Designing a nanobody against a GIY-YIG nuclease

A tryptophan on a helix marks this site on the target, a GIY-YIG nuclease from Alphaproteobacteria. Around it lie a second tryptophan, several aliphatic side chains and a few basic ones.

Target sequence: MSGGWVYIMTNRPDGTLYIGVTADLARRAFQHREPVGEGFTKRYGLRMLIWAEWHDSILLAIQREKTINHWRRSWKVALIVKNNPTWANLYGSLNI

Starting nanobody (VHH): QVQLVQSGGGLVQAGGSLRLSCAASVRISDLLAMGWYRQAPGKQRELVADIASNGGIDYADSGKGRFTISRDNAKNTVYLQMNRLKPEDTAVYYCHALLVTPGQDEAWGQGTQVTVSS

Modelled complex:
């Protein structure tokens, strides 16, 4: 059973949050950063990868993503800052 | 397993105050959030107040301005200070904790009755 990533994108520290799930984090994070395909459609895009969590099963990753999506914002922010207090963009640290 | 032990409920007249306490069996800095919910008879359990590990606080509108959530990491305890209590605040109050680790559940305290007489 293939695994998956649960991840969070934002536009700035403490900004708008997008939670997603993917089997290929590097490719999916790249797609979120591409302005060309969407132009200005998402009001300057959610291009910072600020949190990611690996799951050995894609079904578990999907369940986790659904759970986190229903959380209050304060819980999402607390999850992020626990391991990424500076809201650093993690995209540059991906093993591409 | 995280256990939450509550204290501080009871009977109070309208306009009075109570402080609820909730002690965790683990360091509360290891939890993602702690908070308080309440359930009146025949109603769904509803949020009262929540404090996340980074210090972020949420209050439900019903108690905003009257209720204050706080924590004491050294005592592994979260508090709910309830002032200017009203009869509609009568409910069973539950302490809640959200765990960080995937696949783990929330933890709930045993509940404490708060009764506000007119």
């Amino acid at each position: 059973m293939s695994g998956g990533w649960v991840y969070i994108m934002t536009n700035r520290p403490d900004g708008t949050l997008y939670i997603g799930v993917t089997a290929d984090l590097a490719r999916r994070a790249f797609q979120h950063r591409e302005p060309v395909g969407e132009g200005f459609t998402k009001r300057y895009g959610l291009r910072m990868l600020i949190w990611a969590e690996w799951h050995d099963s894609i079904l578990l990753a999907i369940q986790r993503e659904k759970t986190i999506n229903h959380w209050r914002r304060s819980w999402k922010v607390a999850l992020i800052v626990k391991n990424n207090p500076t809201w650093a963009n993690l995209y540059g640290s991906l093993n591409i | 397993q995280v256990q939450l032990v509550q204290s501080g409920g009871g009977l109070v007249q309208a306009g009075g105050s109570l402080r609820l306490s909730c002690a965790a069996s683990v360091r509360i800095s290891d939890l993602l959030a702690m908070g308080w919910y309440r359930q009146a008879p025949g109603k769904q359990r509803e949020l009262v107040a929540d404090i996340a590990s980074n210090g972020g606080i949420d209050y439900a509108d019903s108690g905003k301005g009257r209720f204050t959530i706080s924590r004491d990491n050294a005592k592994n305890t979260v508090y709910l200070q309830m002032n200017r209590l009203k009869p509609e605040d009568t409910a069973v109050y539950y302490c809640h904790a959200l765990l960080v680790t995937p696949g783990q559940d929330e933890a709930w305290g045993q509940g404490t009755q708060v009764t506000v007489s007119s």

Numbering is sequential along each chain and follows no antibody scheme. At the start, the helical tryptophan, target W75, meets binder A33, D50, H96 and L98. All structures and outcomes here are computed predictions, not laboratory measurements. Each mutant changes the binder and is compared with the baseline, the best design so far.

1. Problem: What does A52T in CDR2 do? Solution: Predicted binding is greatly improved, and this mutant becomes the baseline. Alanine rests against target S74, while threonine reaches both S74 and A78. Binder D50 stops packing against target W75. The slightly larger, branched side chain may fill spare room beside the helix.

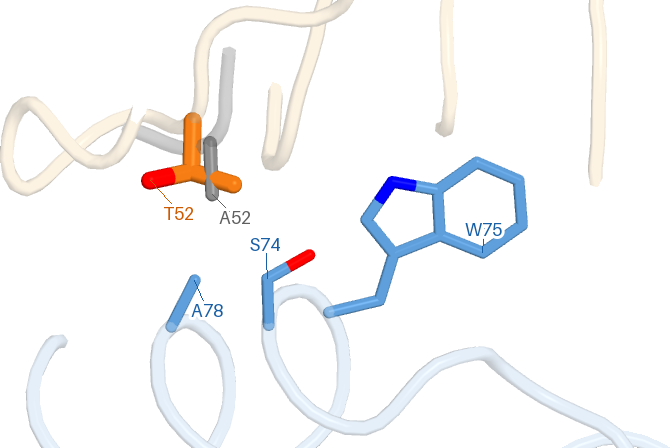
A52T beside target S74, W75 and A78, with the old side chain gray, the new one orange and target residues blue. Only one of the repeated predictions is pictured each time, with dashes for its possible hydrogen bonds; the description keeps to bonds found in a majority of the models.

2. Problem: How does N54P in CDR2 fare? Solution: It is predicted to be neutral, so the baseline stays. Proline lies against target A78 and V81 as asparagine does, suggesting that the amide is dispensable. Binder S29 loses its backbone hydrogen bond to target K82, and binder T52 its contact with target A78, at no evident net cost.

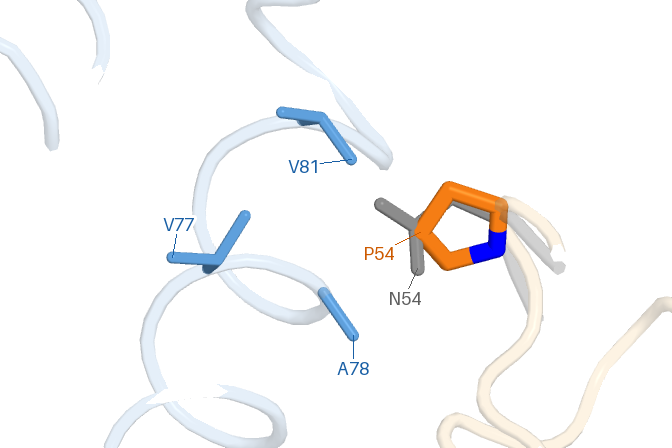
N54P with target V77, A78 and V81.

3. Problem: What follows from S29Y in CDR1? Solution: Predicted binding is unchanged, and serine stays. Both residues hydrogen-bond to target K82 through the backbone, which probably makes the side chain unimportant.

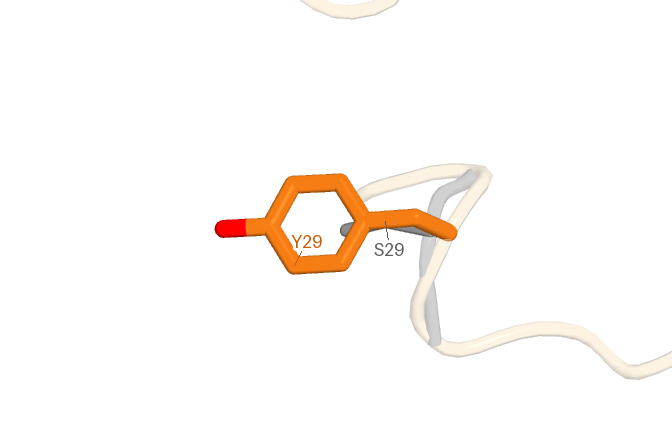
S29Y, with no target residue near enough to draw.

4. Problem: Where does A33V in CDR1 rank? Solution: It ranks lower and is dropped. Valine still touches target W75, but binder H96 loses that tryptophan and binder P102 loses target R64. Binder D58 gains packing and a salt bridge with target R72. The extra bulk may nudge CDR3 out of place.

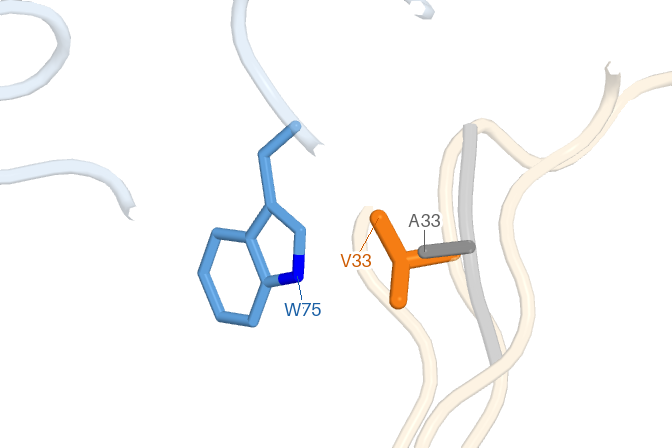
A33V with target W75.

5. Problem: What is the effect of T52F in CDR2? Solution: It is predicted to be strongly deleterious, so threonine stays. The ring still meets target S74 and A78, but binder N54 loses target A78 and V81, and binder A33 loses target W75. New contacts, from binder L32 to target K82 and binder E106 to target W75, do not compensate. This position seems to have room for threonine but not for a large ring.

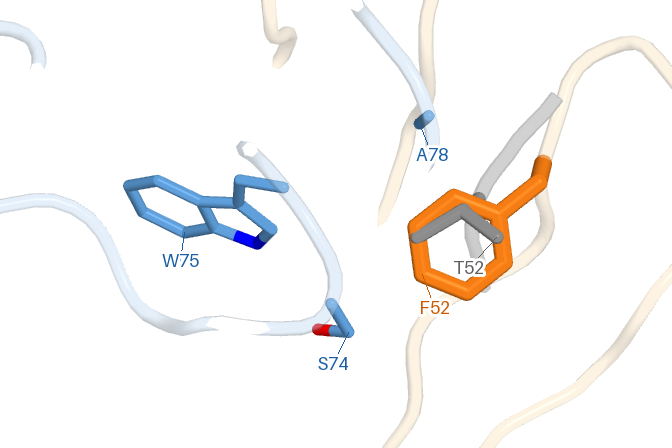
T52F with target S74, W75 and A78.

6. Problem: How does S29W+D50F+S53F, across CDR1 and CDR2, compare? Solution: It ranks far lower and is discarded. W29 keeps the backbone bond to target K82. F50 trades the hydrogen bond to target W75 for packing against R72, S74 and W75. F53 covers target A78, V81 and K82, where serine only grazes A78. Binder A33 and N54 lose target W75 and A78, respectively. The lost hydrogen bond or crowding could be responsible, but no single change can be blamed.

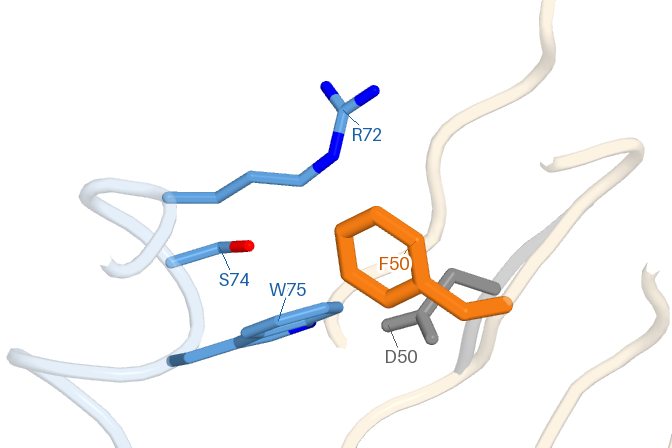
D50F with target R72, S74 and W75.

7. Problem: What happens with S29Q in CDR1? Solution: The predicted effect is neutral, and the baseline stands. The backbone bond to target K82 fades to a marginal contact, so that bond appears dispensable at this position.

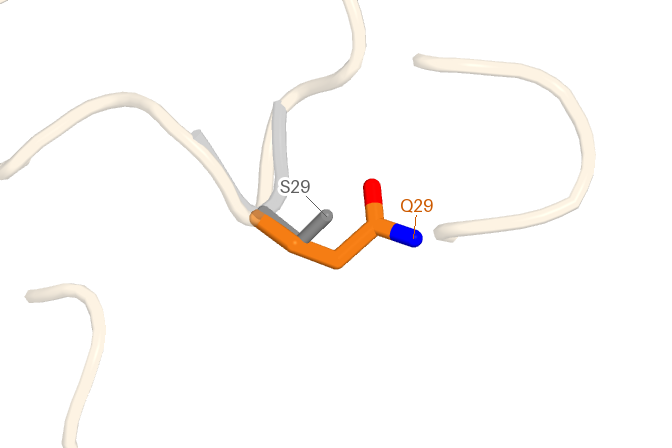
S29Q, with no target residue close enough to show.

8. Problem: What does N54P+Q104E+D105T, across CDR2 and CDR3, do? Solution: It is predicted to be beneficial, and all three changes enter the baseline. P54 keeps the contacts with target A78 and V81, and position 104 has no stable contact before or after. T105 gives up a salt bridge to target R64 and only brushes R64, T67 and W71. Since N54P alone is neutral, the gain presumably involves the CDR3 changes or the combination. The contacts do not explain it.

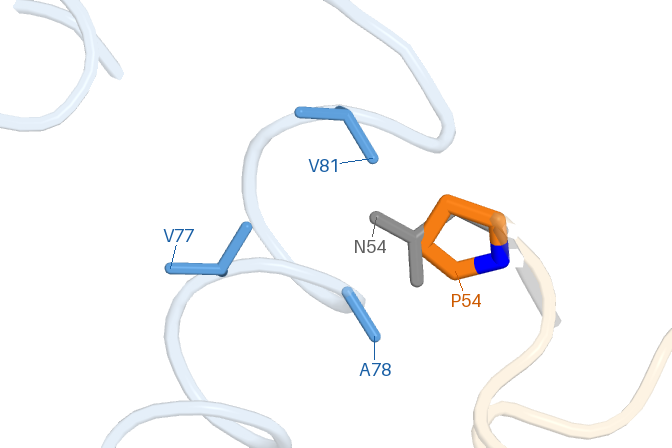
N54P beside target V77, A78 and V81.

9. Problem: How does V100P in CDR3 fare? Solution: It ranks higher and is carried forward. Like valine, proline lies against target K82 and makes a backbone hydrogen bond to target R64. With the contacts unchanged, one possible reason is that proline's ring holds the loop in a suitable shape.

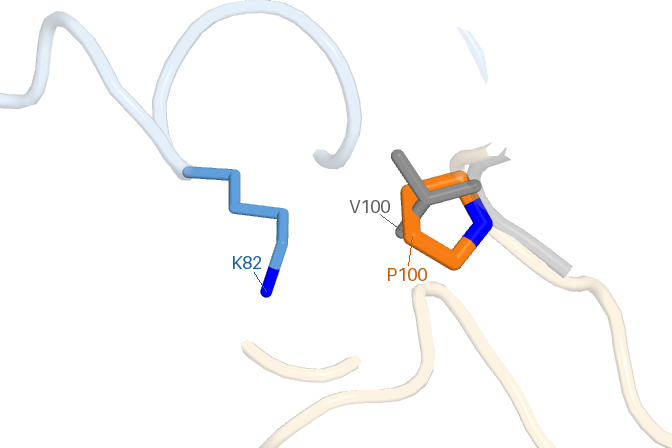
V100P with target K82.

10. Problem: What follows from S53T+T101S+T105P, across CDR2 and CDR3? Solution: Predicted binding is unchanged, and none is kept. Position 53 loses its faint contact with target A78, and position 105 its faint contact with target T67. Positions 101 and 105 still skim target R64. All three seem peripheral.

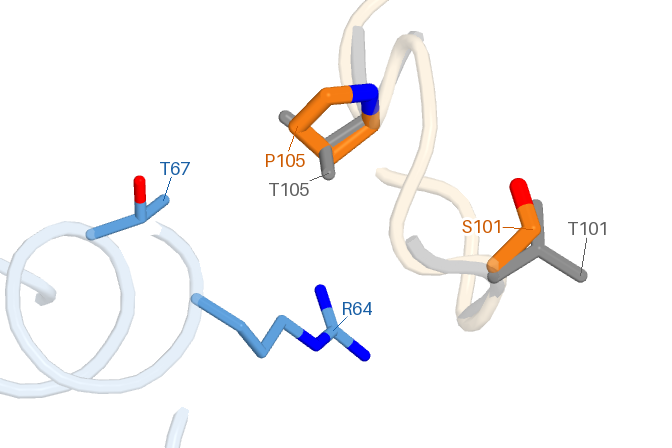
T105P and T101S with target R64 and T67.

11. Problem: Where does D30T+L98F+T105P, across CDR1 and CDR3, rank? Solution: It ranks far lower and is rejected. In the baseline, D30 makes a backbone hydrogen bond to target K82, L98 sits against target W71 and W75, and T105 grazes target R64 and T67. The mutant cannot be placed reliably, so its contacts are unknown. T105P is tolerated in mutant 10, which points tentatively to the other changes without separating them.

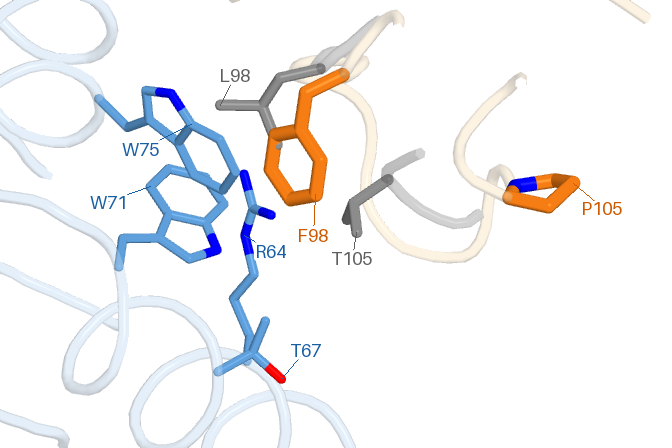
L98F and T105P with target R64, T67, W71 and W75.

12. Problem: What is the effect of G56A in CDR2? Solution: It is predicted to be neutral, and glycine stays. Glycine has no lasting contact, and alanine only just reaches target S74, apparently too lightly to matter.

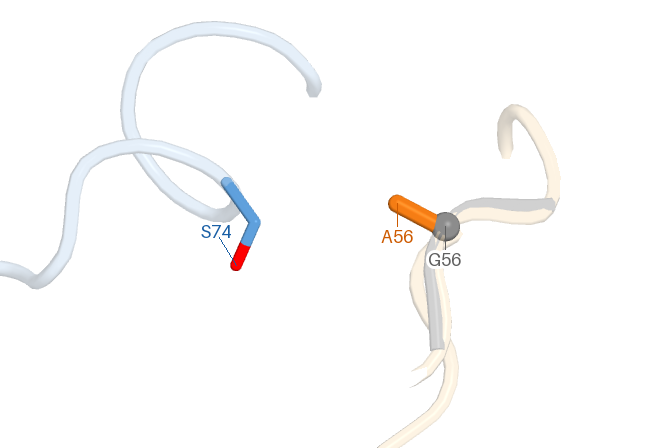
G56A with target S74.

13. Problem: What happens with L98Y in CDR3? Solution: Predicted binding is sharply reduced, so leucine stays. Tyrosine still meets target W71 and W75. Binder L32 and A33 gain contact with target W75, and framework L47 with target R72, but binder D30 loses its backbone bond to target K82. The larger, more polar ring may fit the tryptophan pair poorly and shift the binder.

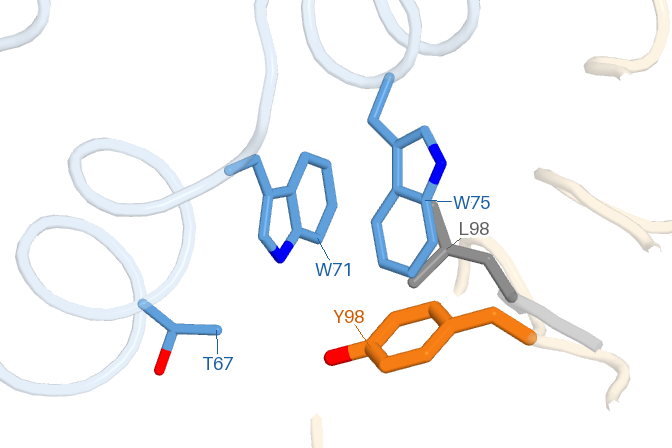
L98Y with target T67, W71 and W75.

14. Problem: How does T101S in CDR3 compare on its own? Solution: It ranks about level with the baseline and is not adopted. Either side chain only brushes target R64, so threonine's methyl group seems to add little.

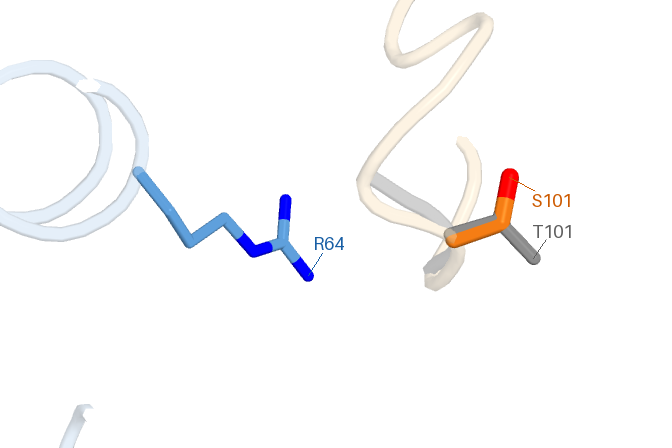
T101S with target R64.

15. Problem: What does L32I+D50R+D58N, across CDR1 and CDR2, do? Solution: The set is predicted to be strongly deleterious and is dropped. In the baseline, L32 nestles among target W71, A78, L79 and K82, D50 hydrogen-bonds to target W75, and D58 skims target R72 and S74. No trustworthy model of the mutant complex emerges. Removing two acids and adding arginine near target R72 may be unfavorable, as may reshaping position 32, but the effects cannot be separated.

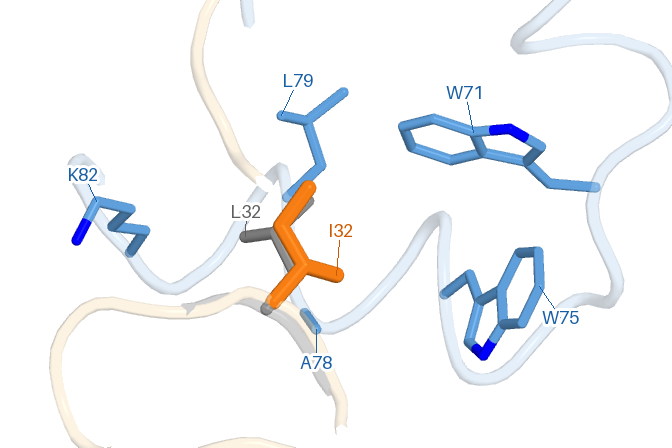
L32I, laid onto the baseline's pose, with target W71, W75, A78, L79 and K82.

16. Problem: What follows from T101N in CDR3? Solution: Predicted binding is unchanged, and threonine remains. Asparagine, like threonine and serine, makes only glancing contact with target R64, consistent with a tolerant edge position.

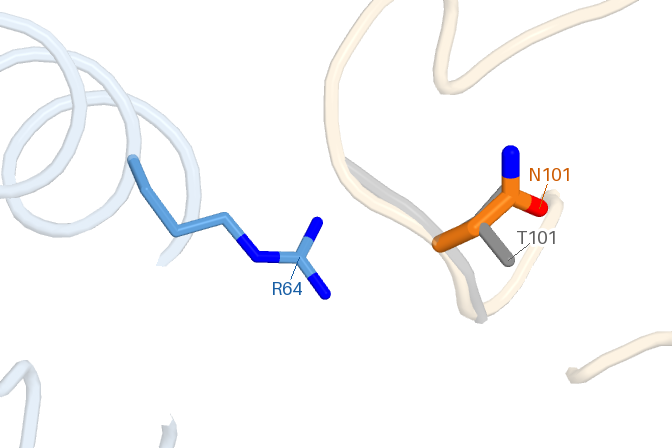
T101N with target R64.

17. Problem: How does E106F in CDR3 fare? Solution: Predicted binding is reduced, and glutamate stays. Phenylalanine packs against target W75, which glutamate hardly reaches, so the contacts alone do not explain the drop. Losing a negative charge near a basic site may contribute.

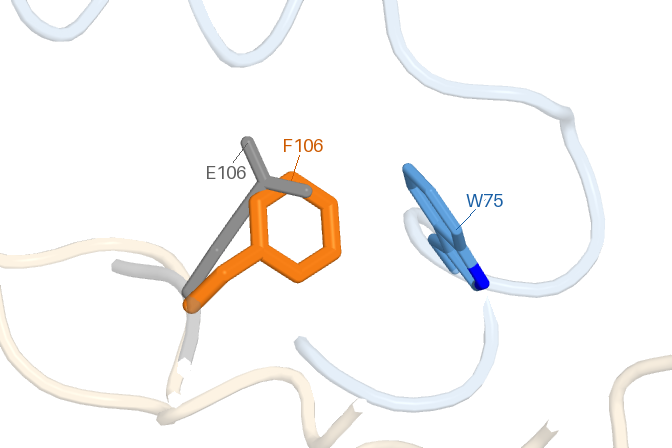
E106F with target W75.

18. Problem: Where does S53T in CDR2 rank on its own? Solution: It ranks about the same, and the baseline stands. Serine's light touch on target A78 disappears with threonine, as in mutant 10, suggesting that it contributes little.

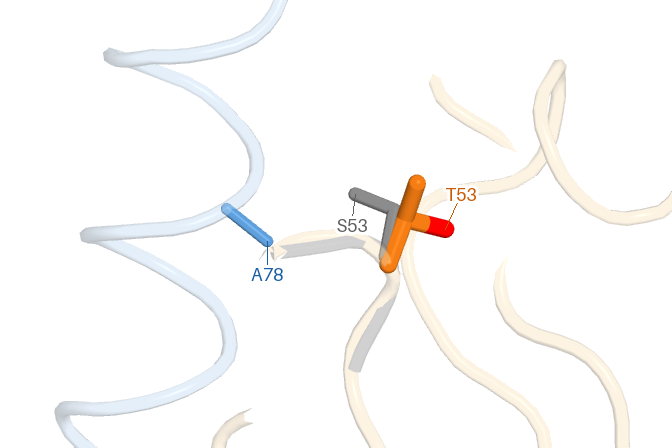
S53T with target A78.

The best design overall is mutant 9, which carries A52T+N54P+V100P+Q104E+D105T. It ranks far higher than the start, and its interface is predicted with confidence.

Final sequence: QVQLVQSGGGLVQAGGSLRLSCAASVRISDLLAMGWYRQAPGKQRELVADITSPGGIDYADSGKGRFTISRDNAKNTVYLQMNRLKPEDTAVYYCHALLPTPGETEAWGQGTQVTVSS

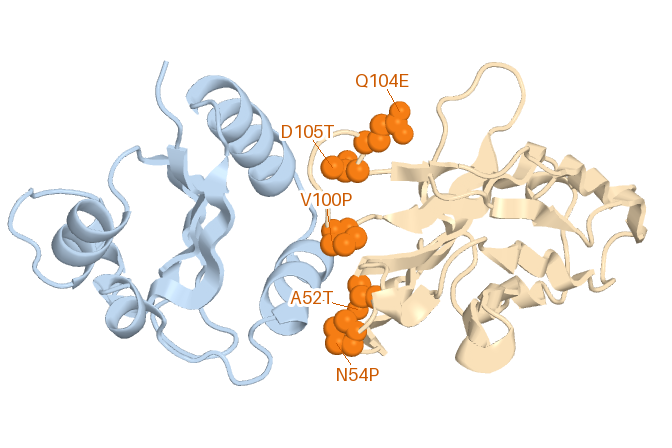
The final complex, with the target pale blue, the binder pale orange and side chains that differ from the start as orange spheres.

What does this target want from a binder? The predictions favor aliphatic side chains against its two tryptophans. Binder L98 touches both, and binder L32 spans target W71, A78, L79 and K82. Target W75 also packs against binder H96 and hydrogen-bonds to binder D50. Keeping L32 and D50 is prudent, although neither is changed alone.

Along the helix, the predictions favor compact binder residues: alanine at 33, threonine at 52, and proline or asparagine at 54. In CDR3 they favor proline at 100, which keeps the backbone bond to target R64, while binder P102 rests on target H55 and R64. Binder D30 adds a backbone bond to target K82. Binder positions 29, 53, 56 and 101 tolerate the single changes tried but gain nothing from them.

The predictions disfavor valine at binder position 33, phenylalanine at 52 or 106, and tyrosine at 98. Each creates new contacts somewhere in the interface yet ranks lower, so at this site fit appears to matter more than added bulk.